The target is acetolactate synthase from Acidobacteriota, possibly a single domain of it.

Target sequence: MPKATQFTLSHEDRPGMLAHTAKVLGAANVNILACLTTTSAGEGVTHLIVDNADRAKKALASAGLSYTETDVLQVELRNIPGALGEFASKLAEKDINITLGYQTAAKSSKKASVVLAVSDLDQAADIR

Starting nanobody, numbered sequentially along the chain: EVQLVESGGGLVQAGGSLRLSCVASGITISTDVIAWYRQPPGNERDWVATIYLDIKFYADSVKGRFTVSRDNAKNTLYLQMNSLEPEDTATYYCWDIERNIWGQGTLVTVSS

The predicted pose of the binder on its target:
């Protein structure tokens, strides 16, 4: 459970790029569980966690969308002040670097889902 | 009734050009994700190009030679094919990915 496959797509930095990818996945009945889109040096990058990686791969390929896959840490934390800081401190104590992170929680939710790309996934996955 | 109908296929010599059309009826395709596929004789369908709004992607084998475009007033998708090679010989299909609707195809034959 603490490990997940993250899909990464590089694309032009312009309107419609996330909508395009999401429409392709939706047509294949693939749910996007987490998403982060960023821009760097004029290039857009979209990171996705999905509920069915195999179906996502087929759908993206069928539409001609290029992607890479990376294993990431996906953890559920209490949705309270200090929870992320406490978890991140445990990673730091193990000399584990966080290279990418995004978190989602509804205001009323008791839990938050956090996605972290880390320098040592196996060691990170053992932290409680 | 919803249909996609391809046209513009034919016989052309290597180095030549063709323009294929895909006319949609019963739906408006202006905001749909639509692709061109081709099926060479005796082979499976291969992806050629995809368009969403003005966002376009191409297979490596056709990049620089083929251009996909859309005319929303005519509810029509186009595939401009230049510098054709014998390996481009195939039946060409348009596919509305979101609706899972395929056209009947149009045959392109490129002679040496």
């Amino acid at each position: 459970m603490p490990k997940a496959t993250q899909f990464t797509l590089s694309h032009e930095d312009r309107p419609g790029m996330l909508a395009h990818t999401a429409k392709v996945l939706g047509a294949a009945n693939v749910n996007i569980l987490a998403c982060l889109t960023t821009t760097s040096a004029g290039e857009g990058v979209t990171h996705l966690i999905v509920d069915n990686a195999d179906r996502a791969k087929k759908a993206l390929a069928s539409a001609g969308l290029s992607y890479t896959e990376t294993d990431v840490l996906q953890v559920e934390l209490r949705n309270i002040p200090g929870a992320l800081g406490e978890f991140a401190s445990k990673l730091a104590e193990k000399d584990i670097n966080i290279t990418l992170g995004y978190q989602t929680a509804a205001k009323s939710s008791k839990k938050a889902s956090v996605v972290l790309a880390v320098s040592d996934l196996d060691q990170a996955a053992d932290i409680r | 009734e919803v249909q996609l109908v391809e046209s513009g296929g034919g016989l052309v010599q290597a180095g030549g050009s063709l323009r294929l059309s895909c006319v949609a009826s019963g739906i408006t395709i202006s905001t749909d994700v639509i692709a061109w596929y081709r099926q060479p004789p005796g082979n499976e369908r291969d992806w050629v190009a995809t368009i969403y709004l003005d966002i376009k992607f191409y297979a490596d084998s056709v990049k620089g030679r083929f251009t996909v475009s859309r005319d929303n007033a005519k509810n029509t998708l186009y595939l401009q094919m230049n510098s054709l090679e014998p390996e481009d010989t195939a039946t060409y299909y348009c596919w509305d990915i979101e609706r899972n609707i395929w056209g009947q195809g149009t045959l392109v034959t490129v002679s040496s």

Nothing here was measured: every structure and every effect on binding is a computer prediction.

## Round 1

Does Y52Q + I55Q + F57M strengthen or weaken the complex with the target?

Result: It greatly weakens the predicted complex, so the starting design remains the incumbent, the best so far. All three positions lie in the binder's CDR2. Tyr52 rests against the target's Gly16, Ala19, His20 and Lys23, Ile55 against Gly16 and Met17, and Phe57 against His20 and Leu65. The variant has no reliable pose, perhaps because flexible, partly polar replacements cover this surface poorly.

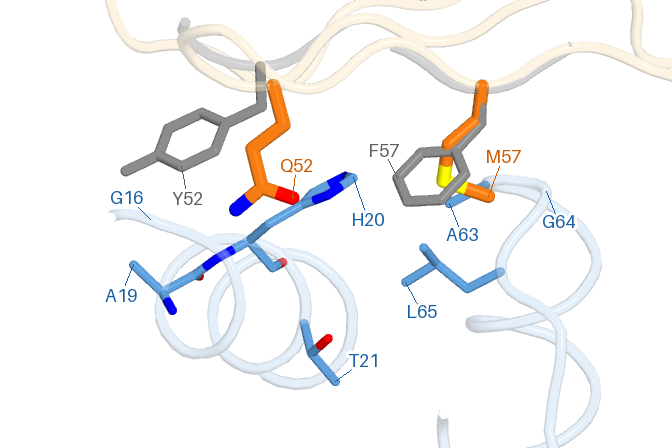
Y52Q and F57M overlaid on the earlier pose near target Gly16, Ala19, His20 and Leu65, with old side chains gray, new ones orange and target residues blue. Dashes in these pictures mark polar contacts in a single prediction; the text counts only contacts that most of the models share.

## Round 2

Does K56I + E98D make the binder stick better?

Result: No, predicted binding is far worse, and the variant cannot be placed with confidence. The incumbent's Lys56 has no steady target contact, but Glu98 in CDR3 lies against the target's Lys23 and forms a salt bridge with it. Aspartate keeps the charge with less reach, which may matter, though K56I could also contribute.

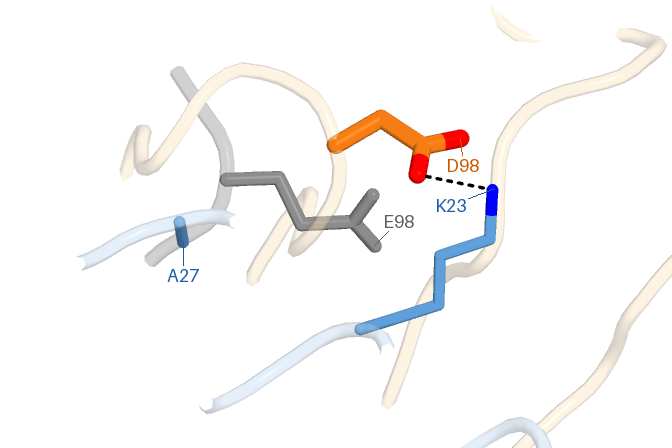
E98D beside target Lys23 and Ala27.

## Round 3

Is the F57N + I97K variant a poorer binder than the incumbent?

Result: Yes, it is predicted to be much poorer, with an uncertain pose. The binder gives up the ring that meets target His20 and Leu65, along with Ile97 in CDR3, which sits against target Ala63. Putting a charged lysine beside that alanine's methyl group is plausibly costly.

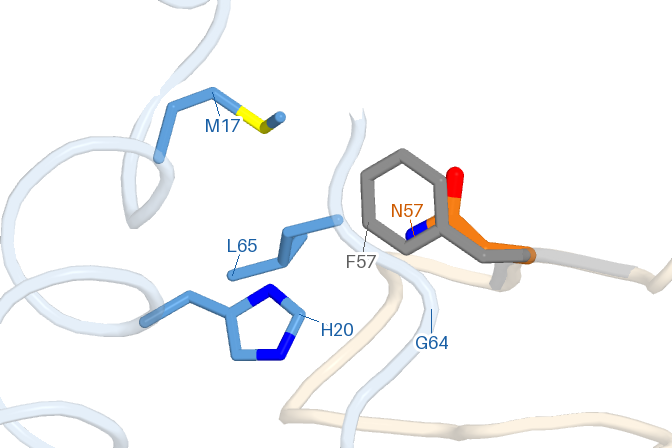
F57N overlaid on the earlier pose near target Met17, His20, Gly64 and Leu65.

## Round 4

Does I97T + E98R damage the interface?

Result: Yes, predicted binding suffers badly and no dependable pose emerges. Threonine offers target Ala63 less nonpolar surface than isoleucine, while arginine replaces the acidic partner of target Lys23 with a like charge. Either could be responsible.

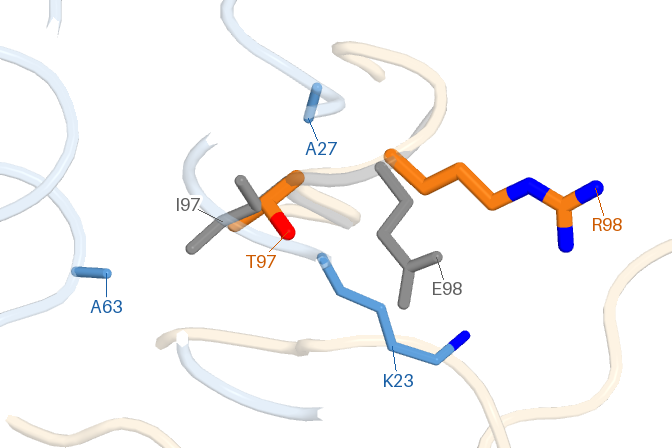
I97T and E98R overlaid on the earlier pose near target Lys23, Ala27 and Ala63.

## Round 5

Does the K56G + I97M variant retain less affinity than the incumbent?

Result: Yes, it is predicted to retain less, and its placement is uncertain. Methionine is nonpolar but unbranched, so it may fit target Ala63 less well than isoleucine. Glycine at binder position 56 removes no steady contact but could loosen CDR2.

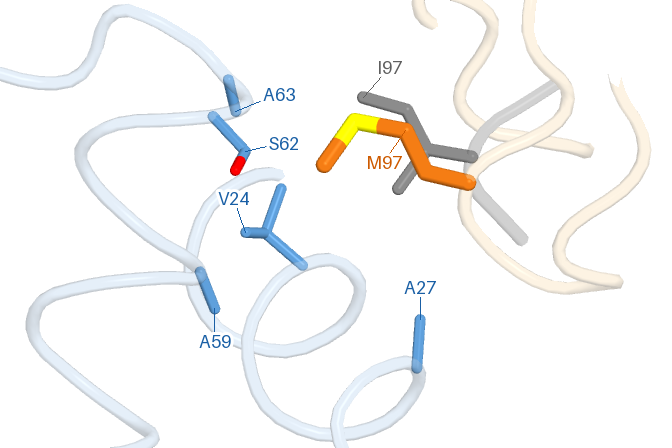
I97M among target Val24, Ala27, Ala59, Ser62 and Ala63.

## Round 6

Does F57A strengthen or weaken the complex?

Result: It strengthens the predicted complex, and this variant becomes the incumbent. The binder's Phe57 leaned on target His20 and Leu65, whereas Ala57 only grazes target Gly64. Losing contacts does not explain a gain; possibly the phenyl ring was an awkward fit.

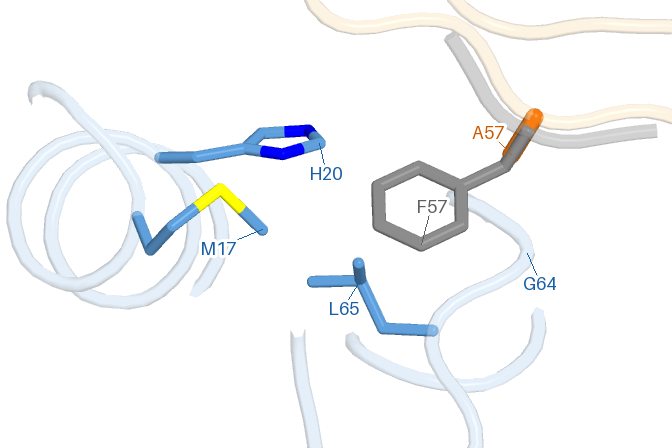
F57A near target Met17, His20, Gly64 and Leu65.

## Round 7

Does I97N help the binder hold the target?

Result: No, predicted binding is far worse, without a trustworthy pose. This single substitution isolates the binder's Ile97 and shows that its modest contact with target Ala63 understates its importance. A polar amide presumably cannot replace branched hydrocarbon against this helix.

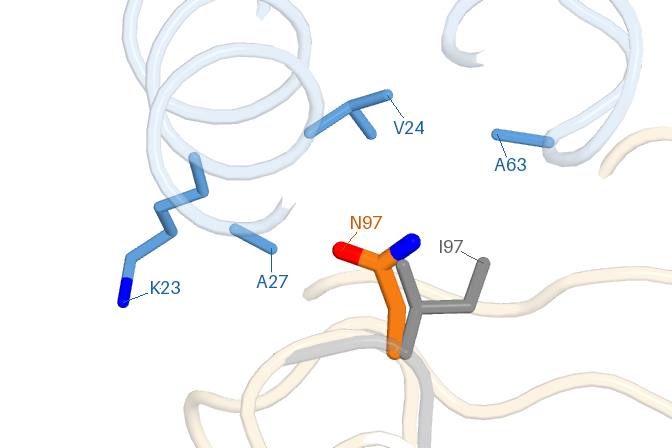
I97N overlaid on the earlier pose near target Lys23, Val24, Ala27 and Ala63.

## Round 8

Is Y52L + I97S a poorer binder than the incumbent?

Result: Yes, far poorer in the prediction, which finds no settled pose. Leucine lacks the flat ring that the binder's Tyr52 lays across target Gly16, Ala19, His20 and Lys23. However, serine opposite target Ala63 resembles the polar substitution of round 7 and might account for the loss by itself.

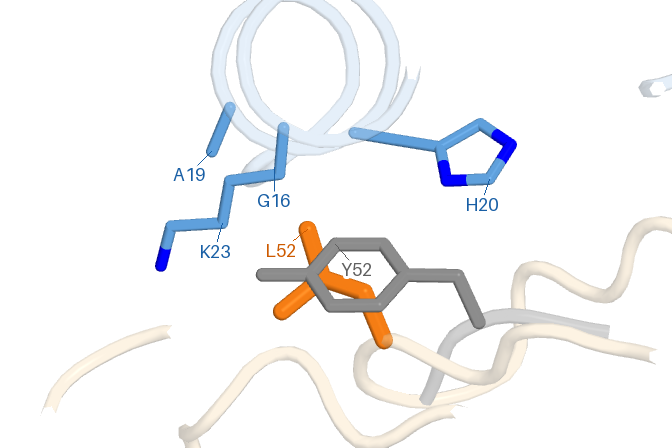
Y52L against target Gly16, Ala19, His20 and Lys23.

## Round 9

Does I55N harm the interface?

Result: Yes, binding is expected to suffer severely, and the pose becomes unreliable. The incumbent's Ile55 nestles against target Arg14, Gly16 and Met17, where a loop enters a helix. Asparagine is similar in size but polar, which suggests that this spot needs a hydrophobic side chain.

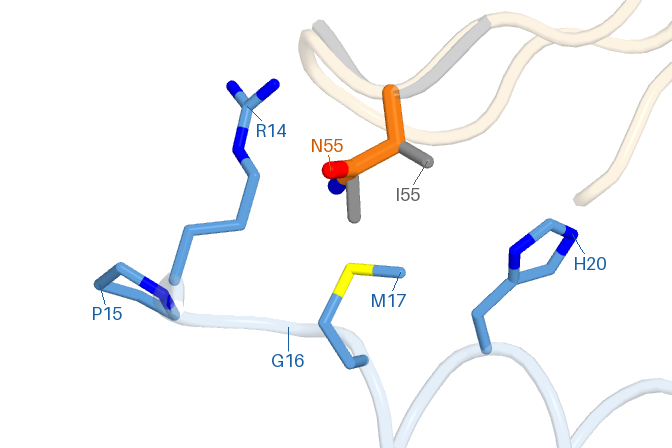
I55N overlaid on the earlier pose near target Arg14, Gly16 and Met17.

## Round 10

Does T31D + Y52F + R99K retain less affinity than the incumbent?

Result: No, it is predicted to hold more, and all three substitutions are carried forward. The binder's Phe52 covers the same target residues as tyrosine did, so the hydroxyl seems dispensable. In CDR1, Thr31 made a backbone hydrogen bond to target Lys23, which Asp31 only brushes. Binder position 99 has no steady contact before or after. Extra negative charge near the lysine might help, but the contacts do not explain the gain or assign it to one substitution.

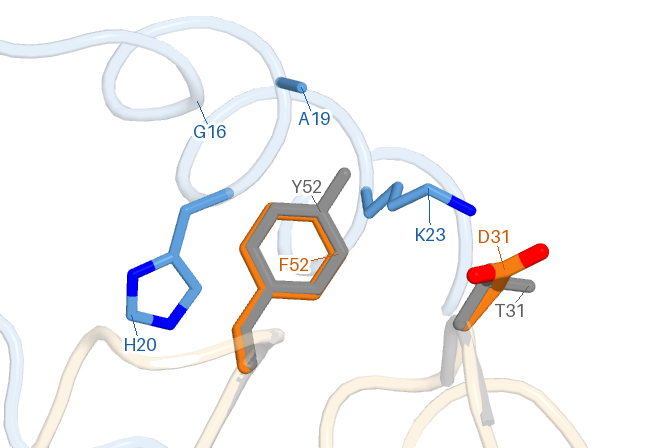
T31D and Y52F near target Gly16, Ala19, His20 and Lys23.

## Round 11

Does T50L + I97W strengthen or weaken the complex?

Result: It sharply weakens the modelled complex, leaving the pose in doubt. The binder's Thr50 in CDR2 hydrogen-bonds to the backbone of target Ala63, which leucine's side chain cannot do. Tryptophan may also be too bulky for the space Ile97 fills beside that same alanine.

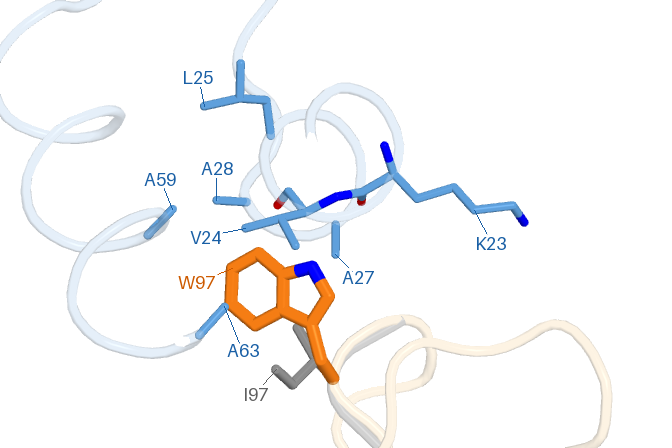
I97W overlaid on the earlier pose near target Lys23, Val24, Ala27 and Ala63.

## Round 12

Does D31F + D54L + I97P improve the binder's grip?

Result: No, predicted binding is much worse, with no convincing pose. The binder's Asp31 makes only a glancing contact with target Lys23, but Asp54 in CDR2 forms a salt bridge with target Arg14 that leucine cannot supply. Proline could also distort CDR3 where Ile97 meets target Ala63.

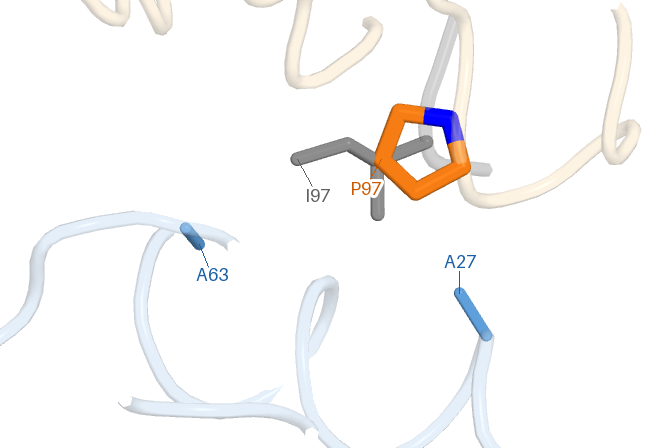
I97P overlaid on the earlier pose beside target Ala27 and Ala63.

## Round 13

Is D31F + I55T + E98Y a poorer binder than the incumbent?

Result: Yes, it is computed to be far poorer and cannot be positioned reliably. Two acids near target Lys23 become aromatic, including its salt-bridge partner, the binder's Glu98. Threonine also offers target Gly16 and Met17 less hydrocarbon than Ile55. These possible costs cannot be separated.

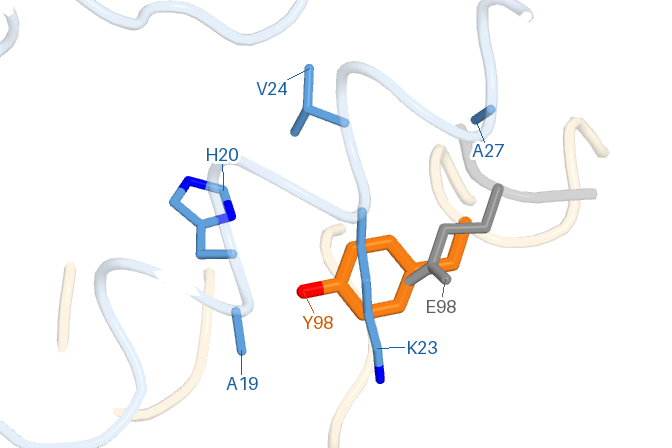
E98Y near target His20, Lys23, Val24 and Ala27.

## Round 14

Does K56T + A57H damage the interface?

Result: No, predicted binding benefits, and the pair joins the incumbent. Where Ala57 only grazed target Gly64, the binder's His57 hydrogen-bonds to target His20 and rests on Leu65. Thr56 lightly touches target Arg14, and the binder's Asp31 gains a backbone hydrogen bond to target Lys23. A compact ring that can hydrogen-bond may suit this site better than phenylalanine, although removing Lys56's positive charge near the target's arginine could also help.

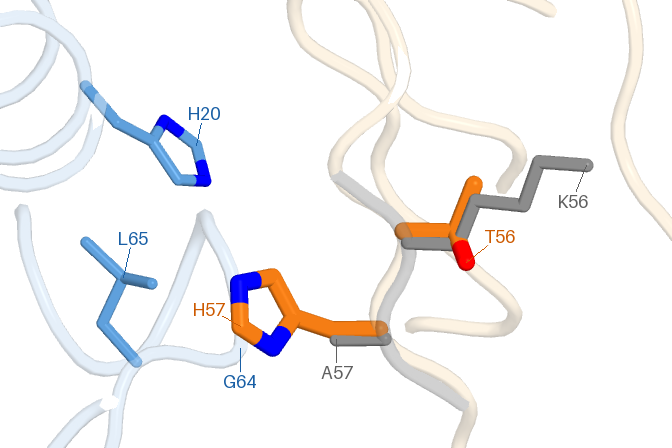
K56T and A57H near target His20, Gly64 and Leu65.

## Round 15

Does V33M + D54E retain less affinity than the incumbent?

Result: Yes, far less is predicted, and no pose is dependable. The binder's Val33 in CDR1 fits against target His20, Lys23 and Val24, where a longer methionine may crowd the helix. Asp54 holds target Arg14 through a salt bridge and a backbone hydrogen bond, an arrangement that glutamate's extra carbon could upset.

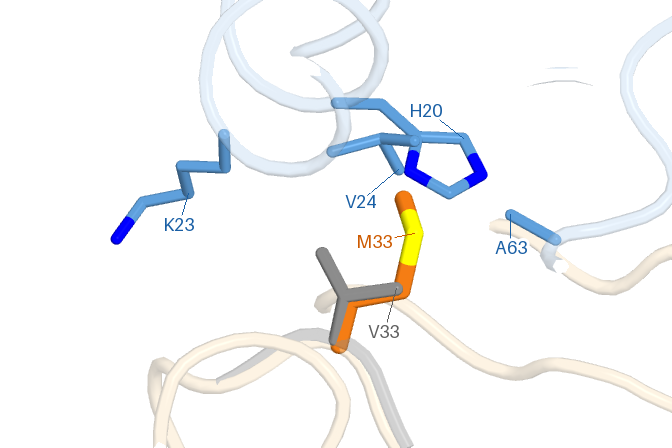
V33M overlaid on the earlier pose near target His20, Lys23, Val24 and Ala63.

## Round 16

Does D54E + I55W + W95Q strengthen or weaken the complex?

Result: It weakens the predicted complex. The binder's Trp55 keeps isoleucine's partners, reaches target His11, Glu12 and His20, and hydrogen-bonds to the backbone of target Pro15. However, Glu54 only skims target Arg14, losing both the salt bridge and the hydrogen bond, and Gln95 in CDR3 loses tryptophan's contact with target Ser62. The broader footprint apparently fails to offset these losses.

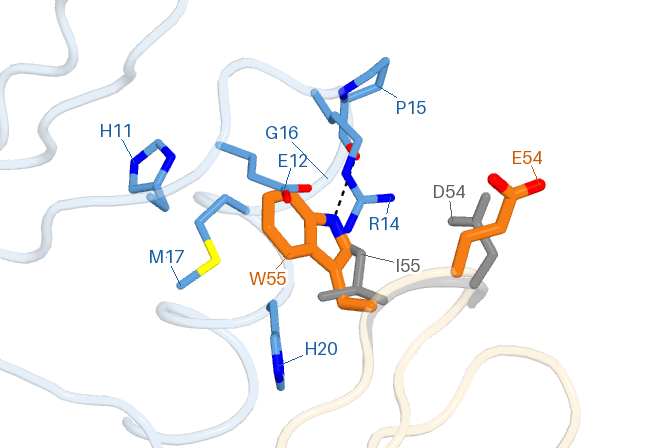
D54E and I55W among target His11, Glu12, Arg14, Pro15, Gly16, Met17 and His20.

## Round 17

Does F52Y + E98D + K99R make the binder stick better?

Result: No, predicted binding is far worse, and the incumbent stands. The binder's Tyr52 touches the same residues as phenylalanine, and position 99 still has no steady contact. Asp98 keeps the salt bridge to target Lys23 but no longer lies against it, while the binder's His57 loses its hydrogen bond to target His20. Charge alone may be insufficient at position 98, as round 2 hints, though this variant also reverses two substitutions from round 10.

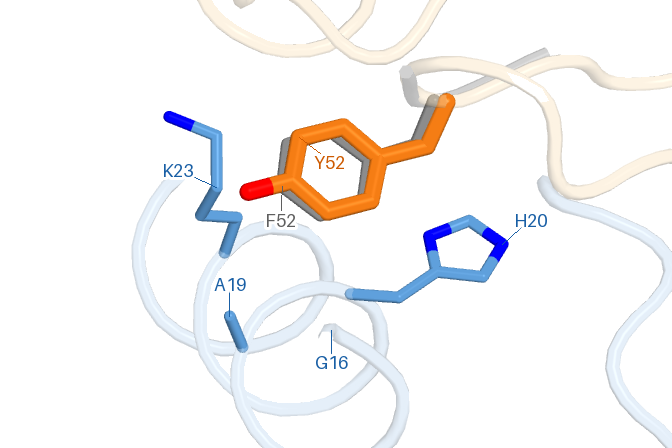
F52Y against target Gly16, Ala19, His20 and Lys23.

## What the target wants

The best design comes from round 14 and carries T31D + Y52F + K56T + F57H + R99K. It is predicted to bind far better than the start, with a confidently modelled interface.

Final sequence: EVQLVESGGGLVQAGGSLRLSCVASGITISDDVIAWYRQPPGNERDWVATIFLDITHYADSVKGRFTVSRDNAKNTLYLQMNSLEPEDTATYYCWDIEKNIWGQGTLVTVSS

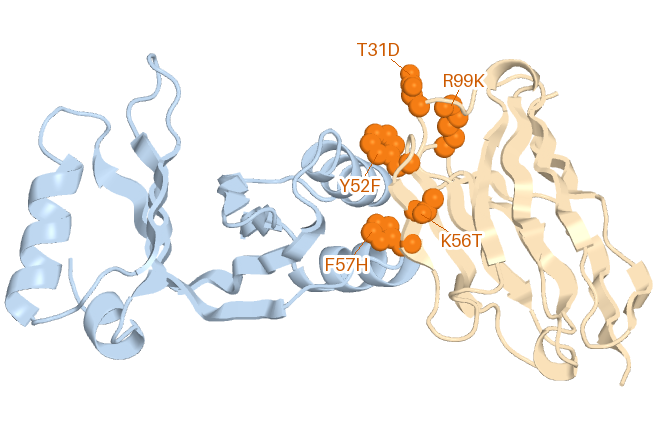
The whole final complex, with the target pale blue, the binder pale orange and side chains that differ from the start as orange spheres.

The predictions favor nonpolar binder side chains of the right shape: Ile55 against target Arg14, Gly16 and Met17, and Ile97 against target Ala63. These two have the clearest support, since asparagine alone at either is very damaging. Along the helix bearing target His20 and Lys23, they favor a small Val33 and an aromatic Phe52. At binder position 57, alanine beats phenylalanine, and histidine, tested together with Thr56, does better still.

The target's positive charges appear to want acids of matching reach, with the binder's Asp54 at Arg14 and Glu98 at Lys23, which Asp31 also holds through a backbone hydrogen bond. Around target Ser62 to Gly64, the best design keeps backbone-directed hydrogen bonds from the binder's Tyr37 and Thr50 and packing from Trp47 and Trp95, although the framework residues Tyr37 and Trp47 are never varied.

The predictions argue against polar residues at binder positions 55 and 97 and, on evidence from combined substitutions only, against other replacements of Ile97, extra bulk at 33, and changing the charge or length of the acids at 54 and 98.